The target is a YqeG family HAD IIIA-type phosphatase from Prochlorococcus.

Target sequence: MIRINIKELLIPNWKVNDKISKISINDLSSKNVKALILDVDGTLISGKKPVLSSDIKNWIDNSKKYFYIYLFSNNPYKSRIKLIADELDLEFTYSGGKPSKKKLKKIIDKIPYSSNEVAIIGDRVFTDILVGNRLGMYTILVDSVDYYGKRIEKNNFQSIERYLARIITGGFS

Starting minibinder sequence: NEEEEDEEDDEANAKLDIVLNAGEGGASTQKANLQVAKDRLAKAKSKAEERGTQDSKERAVNALGMFLMALLVYLRSLL

All structures and changes in binding described here are computed predictions, not measurements.

## Variant 1: L75M

Leu75, on the binder's third helix, rests against the target's Ile160 and Leu164. Its replacement with methionine is predicted to be tolerated, without benefit, so leucine stays. Met75 keeps Ile160 while binder Leu72 picks up Leu164, which may even out the exchange.

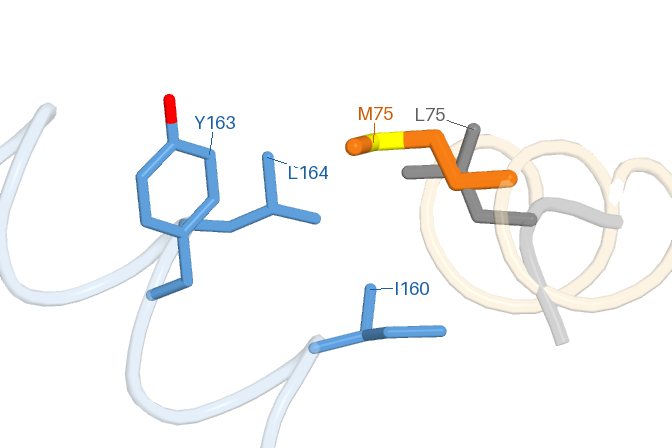
L75M, with the old side chain in gray, the new one in orange, and target Ile160, Tyr163 and Leu164 in blue. The close-ups each come from a single predicted structure, whose polar contacts are dashed; only those that persist from model to model count as bonds in the text.

## Variant 2: K57D

Lys57, also on helix 3, only grazes target Ile2. Reversing its charge is predicted to be neutral, and the working design is unchanged. Asp57 forms a salt bridge with target Arg3, and binder Val61 reaches Ile4, but helix 2 loses packing against the target's Ile2 and Ile4. Gains and losses plausibly cancel.

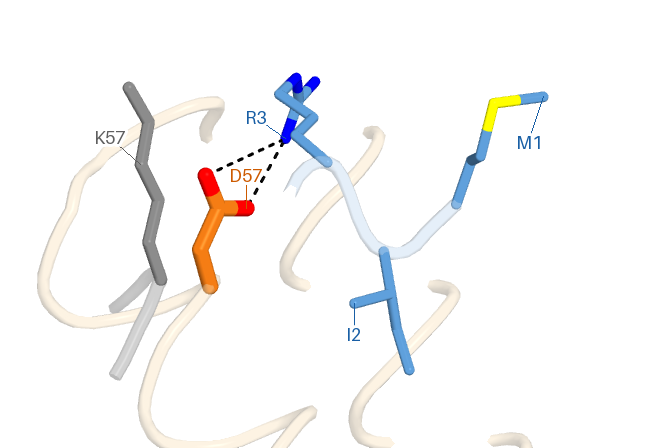
K57D beside target Met1, Ile2 and Arg3.

## Variant 3: R76G

Arg76 lies against target Phe157 near the end of helix 3. Glycine is predicted to be tolerated here but is not adopted. Little of the contact survives, suggesting that it contributes only modestly.

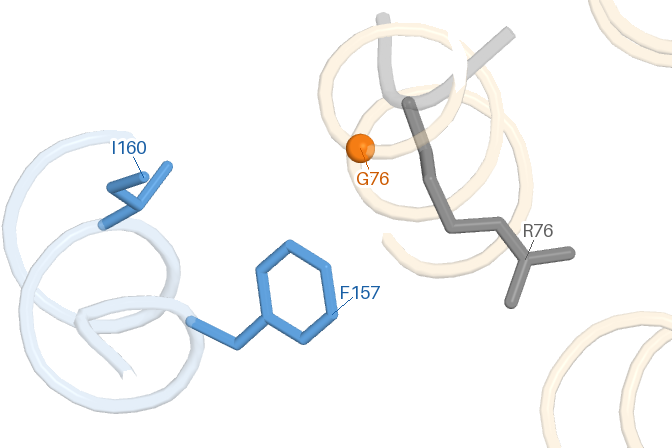
R76G with target Phe157 and Ile160.

## Variant 4: L64Y

Leu64, midway along helix 3, meets Ile4 and Ile6 in the target's N-terminal loop. The prediction for tyrosine is essentially no change, and leucine remains. Tyr64 holds the same isoleucines, although binder Met69 loses target Thr127. This nonpolar patch seems to accept a ring without rewarding it.

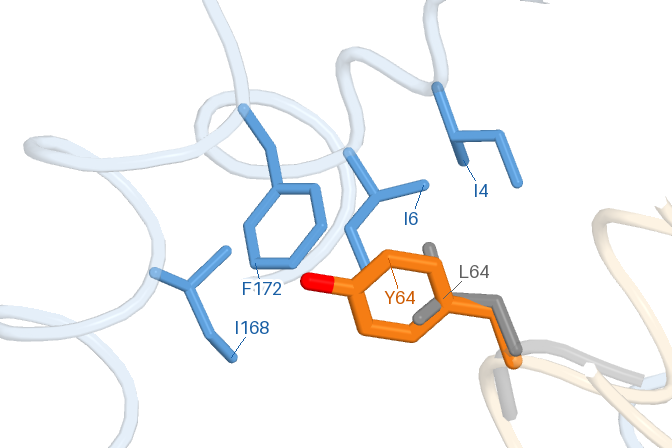
L64Y among target Ile4, Ile6, Ile168 and Phe172.

## Variant 5: V61I

On helix 3, Val61 leans on target Arg134. Isoleucine is predicted to be neutral and is set aside. It keeps that contact, so its extra carbon apparently adds little, while binder Ala48 and Glu49 stop packing against target Ile2.

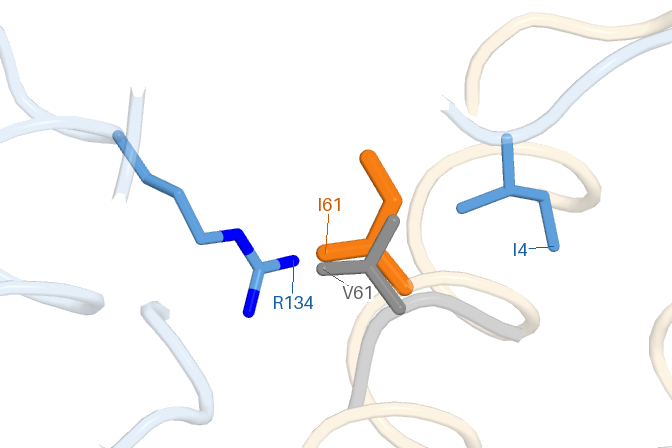
V61I near target Ile4 and Arg134.

## Variant 6: N21L

Asn21, on helix 1, makes only glancing contact with target Asn74. The replacement is predicted to be tolerated, leaving the working design as it is. Leu21 settles against the target loop of Asn74, Asn75 and Pro76, while binder Met69 loses Thr127. Covering such a polar loop with leucine may bring little return.

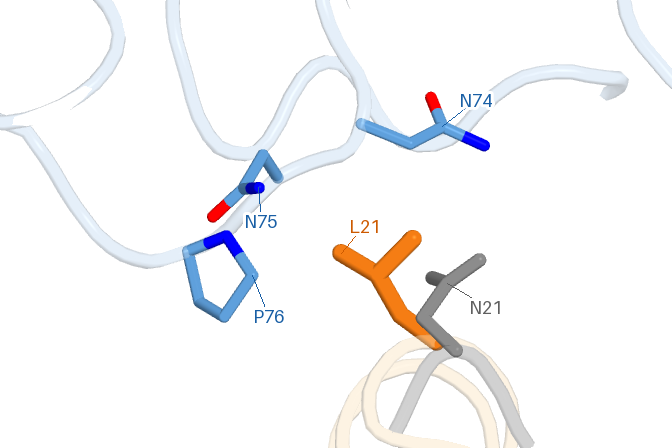
N21L alongside target Asn74, Asn75 and Pro76.

## Variant 7: E58Q

Glu58, early in helix 3, forms a salt bridge with target Lys101 and a backbone hydrogen bond to target Arg134. Glutamine is predicted to be severely damaging and is rejected. The binder can no longer be placed reliably on the target. Because glutamine has nearly glutamate's shape, the missing negative charge is the likely cause.

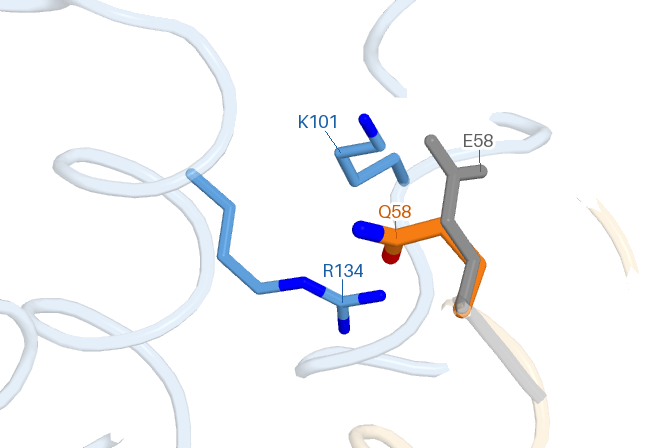
E58Q, overlaid on the earlier design's pose, with target Lys101 and Arg134.

## Variant 8: L72T

Leu72, on helix 3, sits among the target's Phe126, Phe157, Ile160 and Glu161. Threonine is predicted to be strongly advantageous, and this variant becomes the working design.

Thr72 gives up Phe126 but retains the others. Elsewhere, binder Ile18 gains target Pro76, while binder Ala48 and Met69 lose Ile2 and Thr127, respectively. A smaller, partly polar side chain may fit better beside Glu161, though the contacts alone do not explain so large a gain.

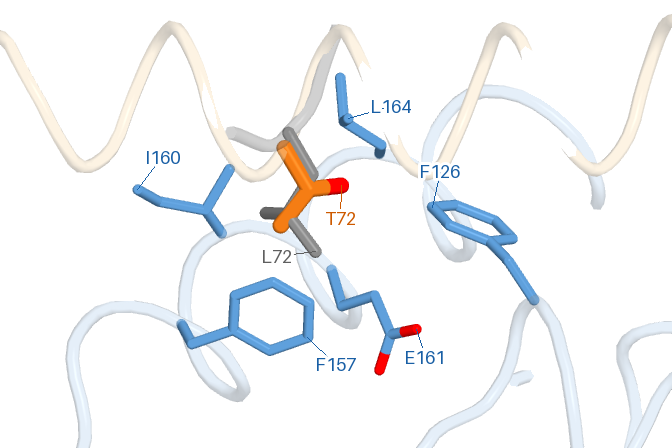
L72T amid target Phe126, Phe157, Ile160, Glu161 and Leu164.

## Variant 9: R76I

With Thr72 in place, binder Arg76 still touches target Phe157. Exchanging it for isoleucine is predicted to be neutral, so arginine is retained. Ile76 spreads across the target's Asn156, Phe157 and Ile160, while Thr72 loses target Glu161. Together with the glycine result, this suggests a permissive position.

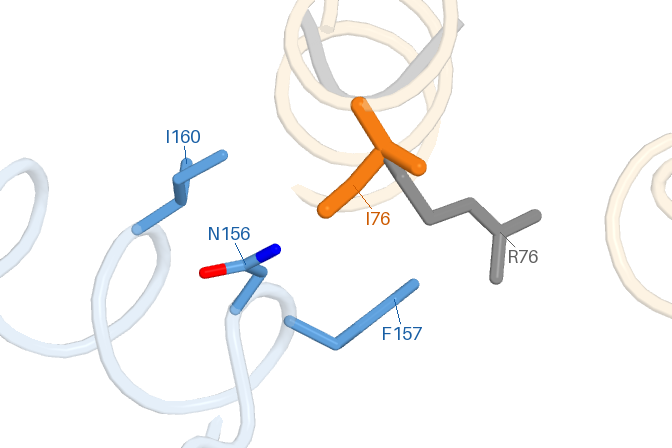
R76I beside target Asn156, Phe157 and Ile160.

## Variant 10: E58D

This replacement shortens binder Glu58, the partner of target Lys101 and Arg134, by one carbon. It is predicted to be advantageous and joins L72T in the working design.

Asp58 preserves the Lys101 salt bridge and the backbone hydrogen bond, and now pairs with the charge of Arg134 as well. Binder Ala48 also regains target Ile2. The shorter acid probably holds its charge in a better spot between these basic residues.

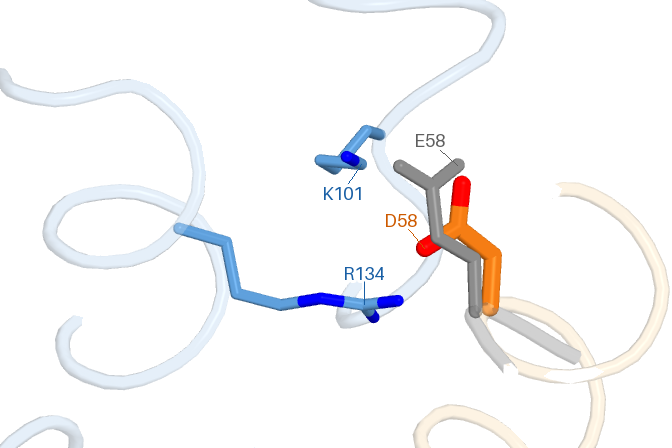
E58D with target Lys101 and Arg134.

## Variant 11: V73N

Val73, on helix 3, contacts target Phe157 in the working design. Asparagine is predicted to be tolerated, with no gain, and is not carried forward. Asn73 merely brushes the ring, and binder Asn21 loses a hydrogen bond to target Arg124. Neither interaction appears essential.

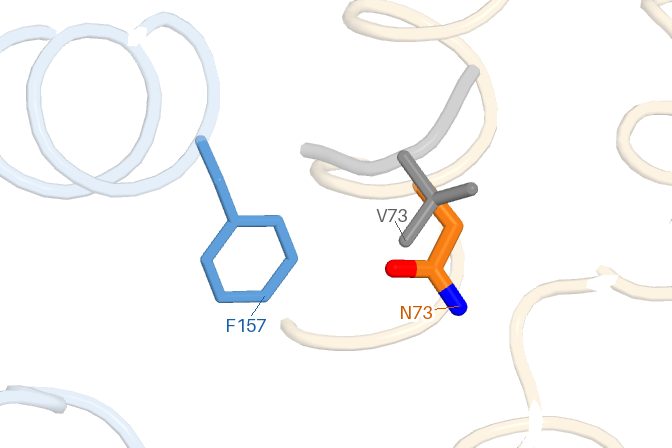
V73N next to target Phe157.

## Variant 12: E49F

From helix 2, Glu49 lies against target Met1 and Ile2 and hydrogen-bonds to their backbone. A neutral outcome is predicted for phenylalanine, so glutamate stays. Phe49 retains only the packing with Met1, while binder Asp10 gains a salt bridge to target Lys102. That bridge may compensate, or contacts with the target's terminus may simply matter little.

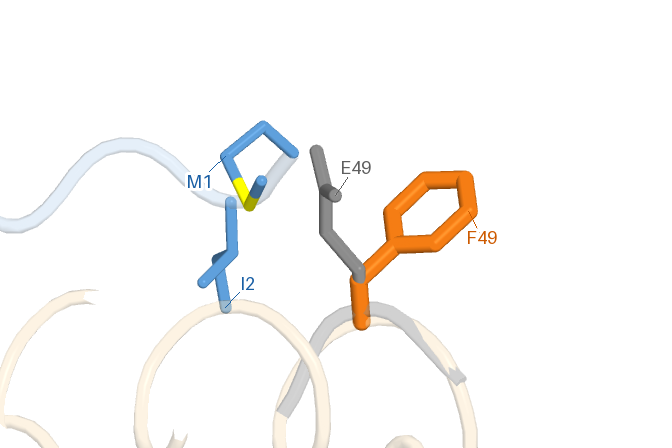
E49F at target Met1 and Ile2.

## Variant 13: D58P

Binder Asp58 engages target Lys101 and Arg134 through its charge, and Arg134 through its backbone too. Proline is predicted to be highly damaging, and aspartate is kept. No dependable bound arrangement emerges. Like glutamine, proline removes the charge, and it may also distort the helix.

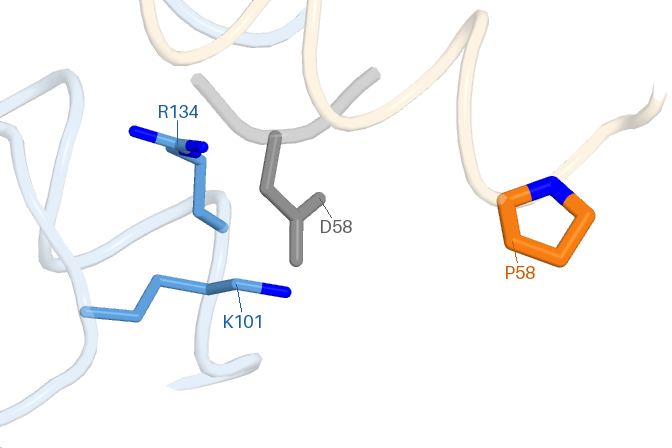
D58P, superimposed on the earlier design's pose, with target Lys101 and Arg134.

## Variant 14: L64K

Binder Leu64 covers the target's Ile4 and Ile6. Lysine at this position is predicted to be damaging and is discarded. Lys64 finds no lasting contact with the target. Binder Lys45 and Ala48 also lose target Ile2, and the bond from binder Asn21 to Arg124 disappears. Since tyrosine is tolerated, the patch probably needs a largely nonpolar partner.

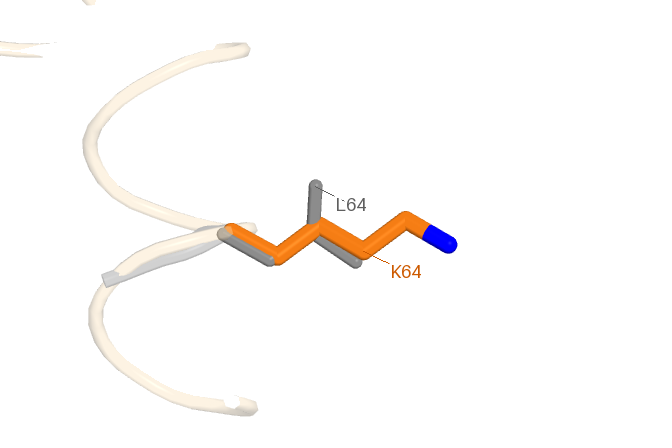
L64K, with the old binder overlaid on the new pose and no target residue near enough to draw.

## Variant 15: D17L

Asp17, on helix 1, scarcely reaches target Asn74. Leucine is predicted to be advantageous and enters the working design. Leu17 rests on target Gly97, although binder Asn21 loses its hydrogen bond to target Arg124. Glycine leaves its backbone accessible, and leucine can probably cover it without the cost of burying a charge.

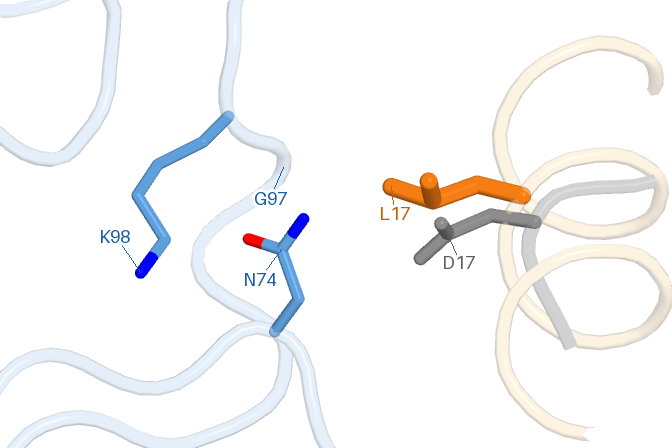
D17L near target Asn74, Gly97 and Lys98.

## The resulting design

The best design overall carries D17L, E58D and L72T. It is predicted to be far better than the start, with a confidently modelled interface.

Final sequence: NEEEEDEEDDEANAKLLIVLNAGEGGASTQKANLQVAKDRLAKAKSKAEERGTQDSKDRAVNALGMFLMALTVYLRSLL

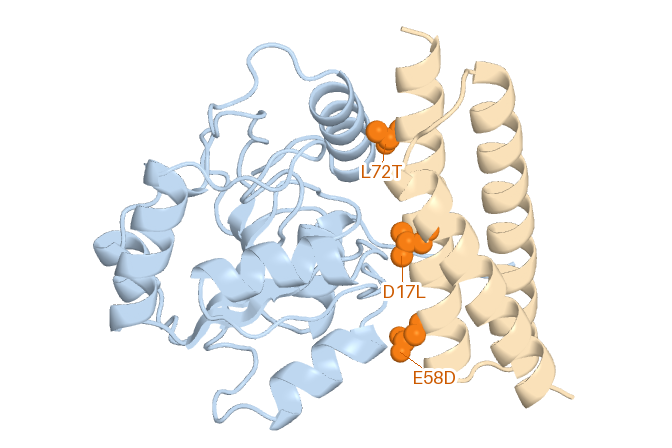
The final complex, with the target in pale blue, the binder in pale orange, and the side chains changed from the start as orange spheres.

## What this target wants

The predictions favor an interface carried mainly by binder helix 3, with an acid at position 58 facing target Lys101 and Arg134. Aspartate does best, though its salt bridge to Arg134 is absent from the final model, leaving Lys101 as the consistent charge partner. Position 64 suits leucine or tyrosine against target Ile4 and Ile6. At 72, the smaller threonine is preferred to leucine beside target Phe157, Ile160 and Glu161, and at 17, on helix 1, leucine is favored against target Gly97. Binder Leu68 and Leu71 supply further nonpolar contacts, but no variant tests them.

The predictions argue against removing the charge at 58 or introducing lysine at 64. The replacements tried at 21, 49, 57, 61, 73, 75 and 76 change little, even when they add contacts, so extra contact alone is no reason to expect tighter binding.